The binder covered a mostly helical surface on SlyA, a transcriptional regulator from Gammaproteobacteria. The site combined one face of a helix near the C-terminus with the end of an earlier helix and the loop following it, mixing small and hydrophobic side chains with long charged ones. The binder was a 116-residue nanobody (VHH), numbered here sequentially along its chain rather than by an antibody scheme.

Target sequence: MYLKGTLNLTSHAEKRTHQSQTTSENRENTGKRIAAVARQWRTALDGRLKPTGLSQAKWLVLLDIKRQGEGRLQKELAKNLGVEGPTLVRTLDALEAIELVQRRSGITDRRAKTVHLTERAHALVGEVEQSAAHLREEILDGITSNDMEVFLTVLDRMSSNIKNLNQSSAD

Starting nanobody: EVQLVESGGGLVQAGGSLRLFCAASGFTFSDSFMAWLRQAPGKRREWVALITPFGFTSYADSVKDRFTISRDNAKNTVSLQMNSLKPEDTAIYFCARTFGVEVDLWGQGTQVTVSS

This is the structural model for those sequences.
Amino acid sequence: MYLKGTLNLTSHAEKRTHQSQTTSENRENTGKRIAAVARQWRTALDGRLKPTGLSQAKWLVLLDIKRQGEGRLQKELAKNLGVEGPTLVRTLDALEAIELVQRRSGITDRRAKTVHLTERAHALVGEVEQSAAHLREEILDGITSNDMEVFLTVLDRMSSNIKNLNQSSAD
Amino acid sequence: EVQLVESGGGLVQAGGSLRLFCAASGFTFSDSFMAWLRQAPGKRREWVALITPFGFTSYADSVKDRFTISRDNAKNTVSLQMNSLKPEDTAIYFCARTFGVEVDLWGQGTQVTVSS
């Protein structure tokens, strides 16, 4: 009974098991794939920005200041970049030493530092932003508007799920 | 041979204008950051202007709105238009190729003298 039912159930079970294993493998690899693409993208941009003389840490900071606006708090920059405060301070020290940024103390709270671009930085910041924009278009080539919308929706959902995990722990 | 050759320097009266030129050879000019620096008598070399491959520019505060850096990638030249010249602008002006903000290739320099 089960040999013939096993062939029929094994045929359907192999189909479902194969499909389930393929789906399970895709889910298991999601984090690795996101990390790999993110790393490859940053490596590609670092290559394009080599003539600027800026390290990855430096051009990430400059790009974020350009995108988010000058005069933001140092703490907000660390949050946006996903780096620890001391790591950001080291990068800002280096950028200030080559006169690309200035930090200013807040009037109300002296520990609340804001970050500003210098006049000397404008050309490099423009070059970084334009290089990033050109590379982005190359990387996204052949991706339809519909696929992009789905992709971004999935990323937003994952971001929300991660935030919910942290919110539960913090509470 | 990799080199930068400046021209267009000279004597000019205060309030006048002068245009410097720099001809580049021996490297891929269109991918390079280019700059002008200057050295007044008894002073250190100071940065004057920078232009990137995409054409973004930066200027020292002392020359902003008076000087304009530009590039011609077809002719492998960078130029510096200097307007409203002051005696304080008297210096040897150097064309430079840079790696970011660091100079890695210098021209021989051209003298600009602004008389009162």
């Amino acid at each position: 009974m089960y040999l013939k039912g096993t062939l029929n159930l094994t045929s359907h079970a192999e189909k479902r098991t194969h499909q389930s294993q393929t789906t399970s493998e895709n889910r298991e690899n999601t984090g690795k794939r996101i990390a790999a693409v993110a790393r490859q993208w940053r490596t590609a941009l670092d290559g394009r920005l080599k003539p600027t003389g800026l390290s990855q840490a430096k051009w990430l900071v400059l790009l974020d200041i350009k995108r988010q606006g000058e005069g933001r708090l140092q703490k907000e920059l660390a949050k946006n970049l996903g780096v620890e405060g001391p790591t950001l301070v080291r990068t800002l020290d280096a950028l200030e030493a080559i006169e690309l940024v200035q930090r200013r103390s807040g009037i109300t709270d002296r520990r609340a530092k804001t970050v500003h671009l210098t006049e000397r930085a404008h050309a490099l910041v423009g070059e970084v932003e334009q290089s990033a924009a050109h590379l982005r278009e190359e990387i996204l080539d052949g991706i339809t508007s519909n696929d992009m919308e789905v992709f971004l929706t999935v990323l937003d959902r994952m971001s929300s799920n991660i935030k919910n995990l942290n919110q539960s722990s913090a509470d | 041979e990799v080199q930068l050759v400046e021209s267009g320097g000279g004597l000019v009266q205060a309030g006048g204008s002068l245009r410097l030129f720099c001809a580049a050879s021996g490297f891929t000019f269109s991918d390079s950051f280019m700059a002008w620096l200057r050295q007044a008598p008894g002073k250190r070399r100071e940065w004057v202007a920078l232009i990137t491959p995409f054409g973004f520019t930066s200027y020292a505060d002392s020359v902003k709105d008076r000087f304009t850096i530009s590039r011609d990638n077809a002719k492998n030249t960078v130029s510096l238009q200097m307007n409203s010249l002051k005696p304080e602008d008297t210096a040897i002006y150097f064309c430079a190729r840079t790696f970011g903000v660091e100079v890695d290739l210098w021209g021989q320099g051209t003298q600009v003298t602004v008389s009162s």

In the starting model, the nanobody's CDR2 lay along the target helix that runs from E119 to H134. CDR3 met target residues K50 to G53, and F33 of CDR1 sat between the two segments. From the framework, W47 rested against target R120 and K64 formed a salt bridge with target E119.

All structures here were computed, and each change in binding reflects how a prediction rated the variant's interface, with nothing measured. Every mutation was made in the nanobody, on the current lead (the best design up to that point), and was compared with that lead.

## Variant 1: F56S

F56S was predicted to weaken binding sharply. In the starting design, this CDR2 phenylalanine lay against target A123, G126, E127 and Q130. With serine in its place, the nanobody could not be positioned reliably. Alanine and glycine leave a shallow, open patch on a helix, which a flat ring can cover, and serine was probably too small and polar to do the same. The starting design remained the lead.

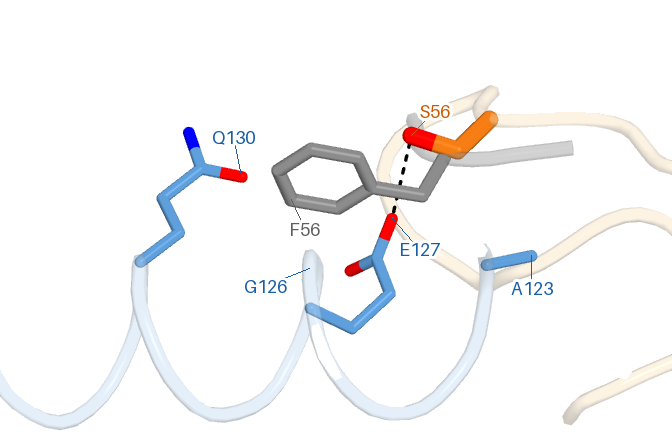
F56S beside target A123, G126, E127 and Q130, with the old side chain in gray, the new one in orange and the target's residues in blue. Here and below, any dashes link polar atoms that lie close in one sampled model; some don't hold up in repeat predictions, and the text doesn't count them.

## Variant 2: F99V

According to the prediction, F99V made the binder better at holding the target. The CDR3 phenylalanine had rested on target K50, P51 and G53, whereas valine only grazed those residues and target T52. Lighter contact does not by itself explain a gain. One possibility is that a compact side chain let CDR3 settle more comfortably against the end of the target helix. F99V became the current lead.

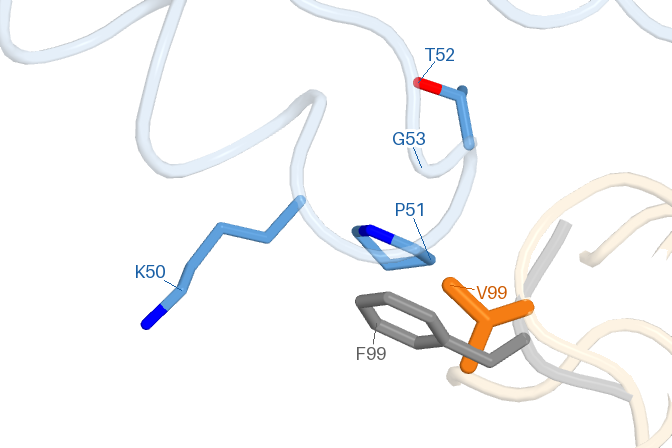
F99V with target K50, P51, T52 and G53.

## Variant 3: G55A

Benchmarked against the current lead, the G55A variant ranked about equally for predicted binding. This CDR2 glycine had only brushed target E127, and alanine made no consistent contact with the target. Although the position lies between two interface phenylalanines, it seemed to have room for a methyl group and little use for one. The mutation was not kept.

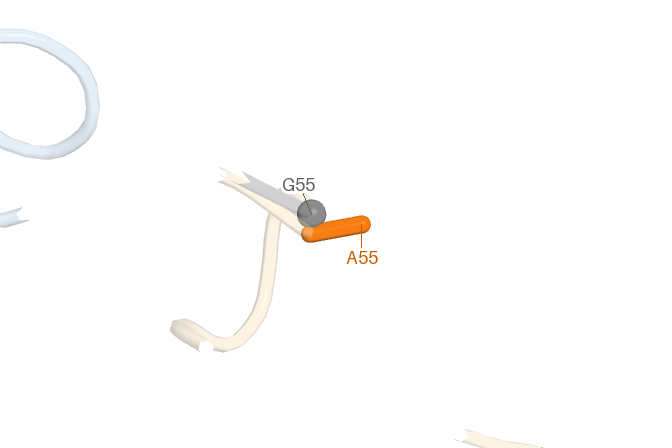
G55A, with no target residue close enough to be drawn.

## Variant 4: F33R

Our model suggested that F33R severely hindered recognition of the target. The CDR1 ring had bridged both parts of the site, touching target P51 and T52 on one side and L124 and E127 on the other. The arginine variant gave no dependable bound structure. Arginine could in principle pair with target E127, but it would also bring a charge in against a proline and a leucine, and the loss of hydrophobic packing probably mattered more. F33 was retained.

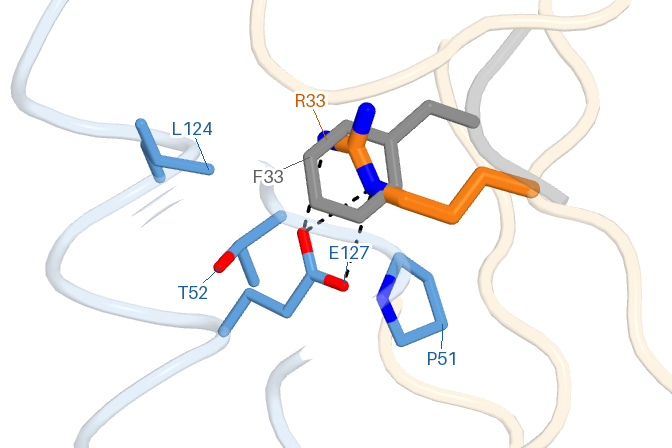
F33R among target P51, T52, L124 and E127.

## Variant 5: F54P

The F54P variant, set against the current lead, was predicted to be a much weaker binder. In the lead, the ring of this CDR2 residue lay along target E127, Q130, S131 and H134, while its backbone hydrogen-bonded to E127. With proline, the model could not settle on how the two proteins met. Proline has no backbone NH to donate, restricts the shape of a loop and covers far less surface than phenylalanine. Any of these could have contributed, and this variant did not separate them. The lead was unchanged.

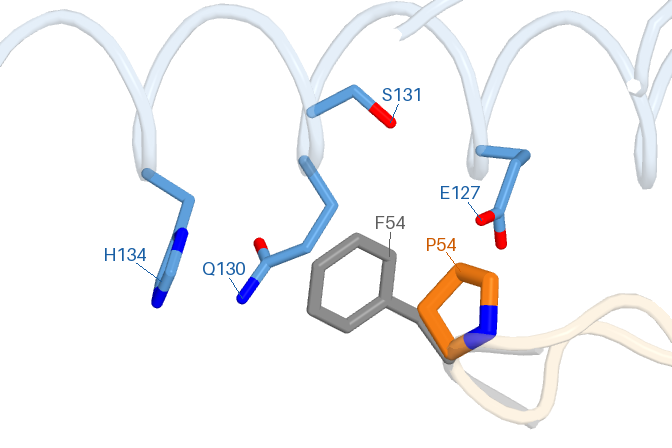
F54P, laid onto the earlier design's pose, with target E127, Q130, S131 and H134.

## Variant 6: F56D

Going by the prediction, we would call F56D a heavy loser for binding the target. As with serine, the ring's cover over target A123, G126, E127 and Q130 gave way to an uncertain placement of the whole nanobody. A negative charge next to target E127 may have added repulsion, but uncharged serine had also fared badly, so loss of the ring was the simpler explanation. The mutation was discarded.

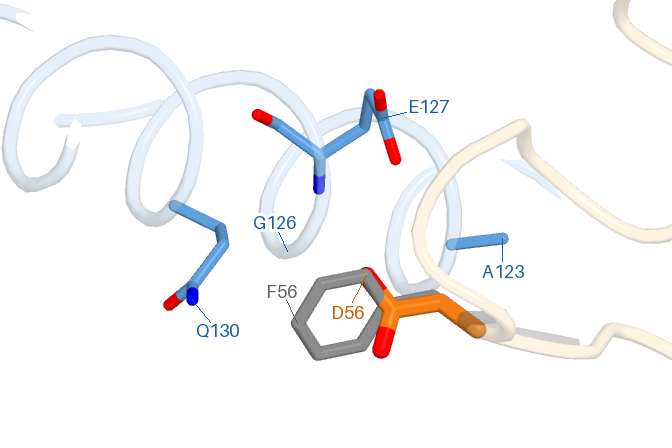
F56D, superimposed on the earlier design's pose, with target A123, G126, E127 and Q130.

## Variant 7: Y59F

Y59F had essentially no effect on predicted binding. Tyrosine and phenylalanine both made only glancing contact with target E119 from this position at the end of CDR2, so the hydroxyl appeared to contribute little. The neighboring binder residue S58 gained a contact with target R120, without a noticeable benefit. The lead kept its tyrosine.

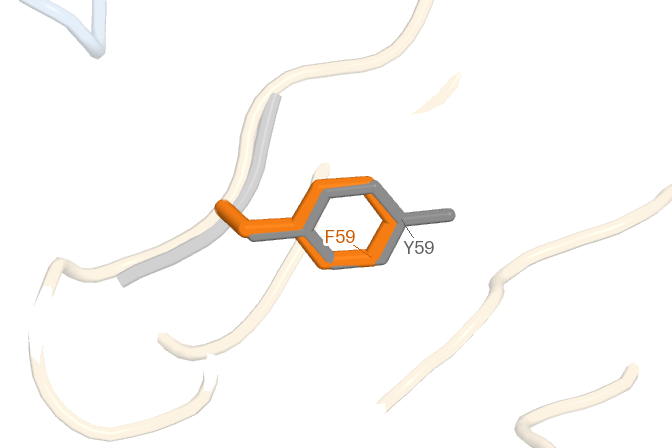
Y59F, which has no target residue near enough to show.

## Variant 8: F56Q

According to the prediction, F56Q made the binder far worse at holding the target. Once again, no trustworthy complex emerged after the ring was taken off target A123, G126, E127 and Q130. Glutamine reaches farther than serine or aspartate and carries no charge, so length and neutrality were apparently not enough. The patch seemed to call for a broad nonpolar surface, and F56 stayed.

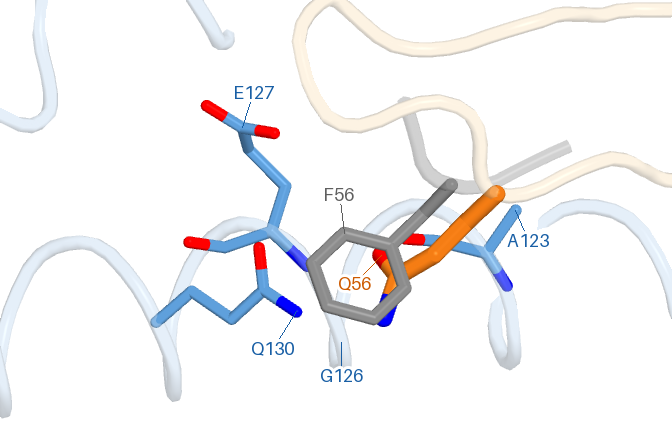
F56Q next to target A123, G126, E127 and Q130.

## Variant 9: T52I

Compared with the current lead, the T52I variant ranked far lower for predicted binding. The binder's T52, in CDR2, had nestled against target A123 and E127 and made a hydrogen bond to E127. With isoleucine, the binding arrangement became unreliable. Isoleucine shares threonine's branched shape but is larger and lacks the hydroxyl, so it may have crowded the helix while depriving the glutamate of a partner. Threonine was kept.

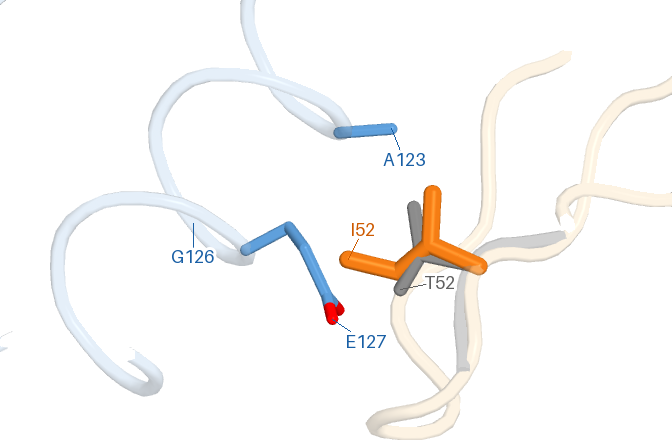
Binder mutation T52I, placed on the earlier design's pose, with target A123, G126 and E127.

## Variant 10: F56V

The model suggested that F56V greatly hindered recognition of the target. Valine still touched target A123 and G126 but no longer reached E127 or Q130. The nanobody also shifted on the target, and binder S58 lost its hydrogen bonds to the backbone of target E119 and A123.

Unlike the three polar replacements, valine did yield a definite bound arrangement, yet hydrophobicity alone did not preserve the interface. Together, the four substitutions suggested that the size and flat shape of phenylalanine mattered as well. The lead still carried only F99V.

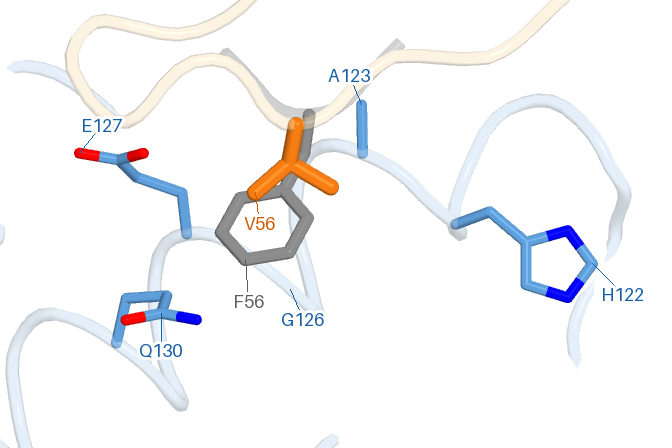
F56V with target H122, A123, G126, E127 and Q130.

## Variant 11: P53I

Set against the current lead, the P53I variant was a stronger binder in the prediction. The CDR2 proline had leaned on target E127, while isoleucine reached target P51 in the other segment of the site. Farther along the loop, binder S58 gained contact with target R120 and a hydrogen bond to its backbone. An aliphatic side chain is a natural partner for a proline ring, and removing the binder's own proline may also have let CDR2 adjust. P53I joined F99V in the current lead.

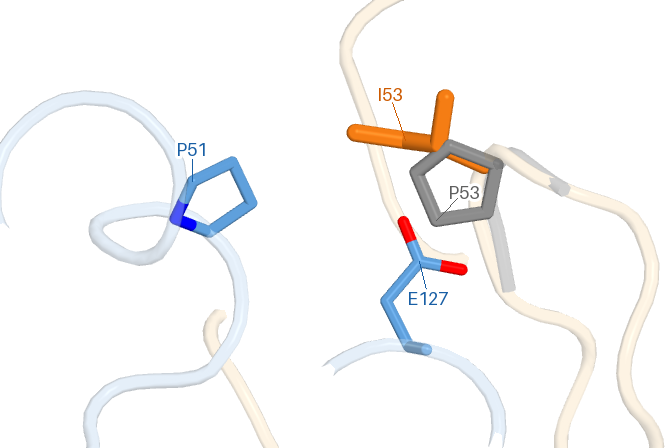
P53I with target P51 and E127.

## Variant 12: G100R

On the modelled result, we would call G100R a major loss for binding the target. The CDR3 glycine had made a backbone-to-backbone hydrogen bond with target P51. Arginine lost that bond and lay against target G53 instead. Elsewhere, binder S58 lost its hydrogen bond to the backbone of target R120, and binder V101 lost contact with the same residue. Glycine probably allowed a close approach of the two backbones that a long side chain prevented. G100 was retained.

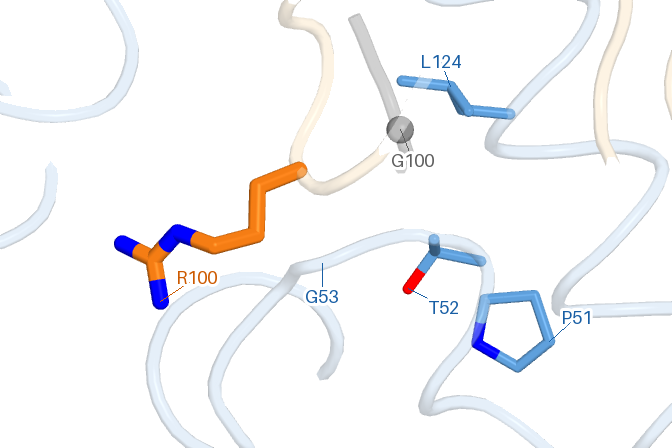
G100R with target P51, T52, G53 and L124.

## Variant 13: Y59D

Y59D left predicted binding about where it was. Aspartate, like tyrosine, only skimmed target E119, and the like charges brought no evident penalty. Since neither removing the hydroxyl nor replacing the whole ring had mattered, position 59 appeared to lie outside the working interface. The mutation was not carried forward.

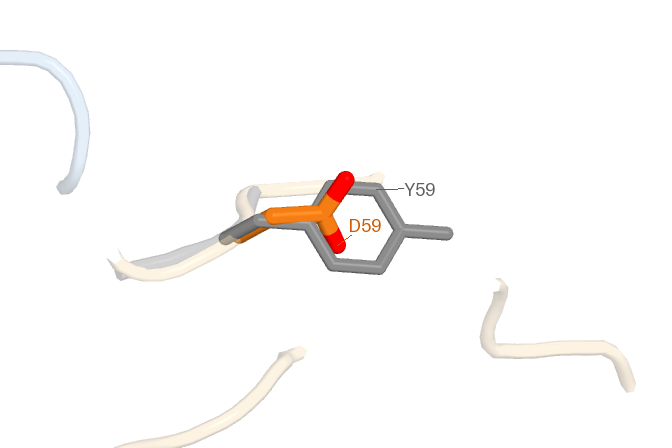
Y59D, with no target residue within drawing range.

## Variant 14: S58A

According to the prediction, S58A made the binder better at holding the target. This CDR2 serine had hydrogen-bonded to the backbone of target E119, R120 and A123, and had also touched R120. Alanine gave up those bonds and sat against E119 and R120. Binder L50 gained contact with target R120, while binder V101 lost a backbone hydrogen bond to it.

The design therefore improved despite losing hydrogen bonds. Backbone groups in a helix are largely satisfied already, so the serine's bonds may have been worth little, and a methyl group may have fitted better against the nonpolar stems of the two charged residues. S58A was added to the current lead.

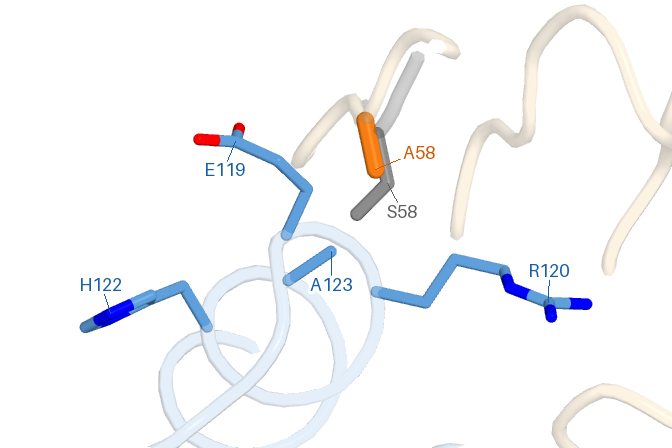
S58A with target E119, R120, H122 and A123.

## Variant 15: T57S

Benchmarked against the current lead, the T57S variant came out about level for predicted binding. Threonine and serine each made only marginal contact with target A123 from this CDR2 position, suggesting that the extra methyl group did little. Binder I53 picked up a backbone hydrogen bond to target E127, but this did not move the outcome. The mutation was not kept.

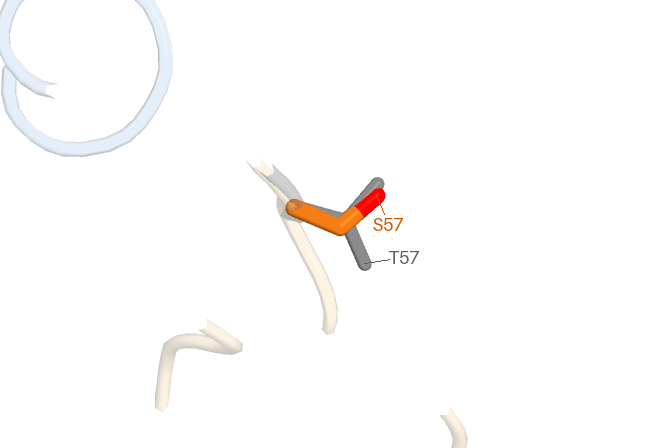
T57S, with no target residue close enough to appear.

## The resulting design

The best design overall was P53I/S58A/F99V. Its predicted binding was far better than that of the starting nanobody, and its interface was modelled with confidence.

Final nanobody: EVQLVESGGGLVQAGGSLRLFCAASGFTFSDSFMAWLRQAPGKRREWVALITIFGFTAYADSVKDRFTISRDNAKNTVSLQMNSLKPEDTAIYFCARTVGVEVDLWGQGTQVTVSS

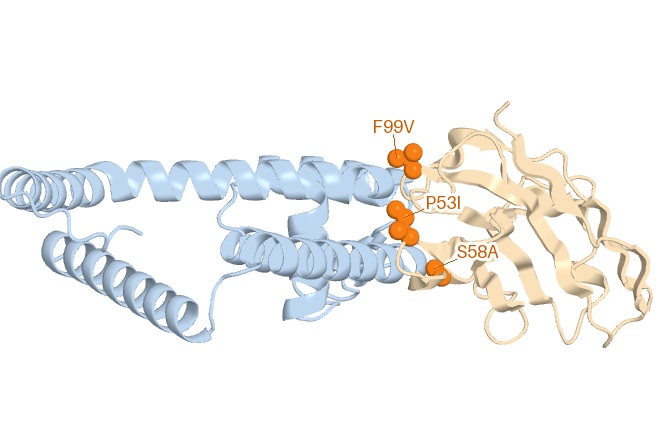
The whole final complex, with the target in pale blue, the binder in pale orange and the side chains that differ from the start as orange spheres.

## What the predictions favored on SlyA

The predictions favored three aromatic side chains on the binder: F33 bridging target P51 and L124, F56 covering the flat patch at target A123 and G126, and F54 extending toward target H134. The evidence was strongest for F56, since the other two were each tested with only one replacement. Two polar anchors also appeared important: a small hydrogen-bonding residue at binder position 52 for target E127, and glycine at binder position 100 for the backbone of target P51.

Around this core, aliphatic side chains were preferred, with isoleucine at binder position 53 against target P51, alanine at 58 against target E119 and R120, and a compact valine at 99. Binder W47, L50 and V101 also lay against target R120, and K64 kept its salt bridge to target E119, though none of these was mutated. Binder positions 55, 57 and 59 tolerated the changes tried but offered no gain.

The predictions argued against small or polar residues at binder position 56, arginine at 33 or 100, proline at 54 and a larger hydrophobic residue at 52. On this surface, a good fit seemed to count for more than the sheer number of contacts or hydrogen bonds.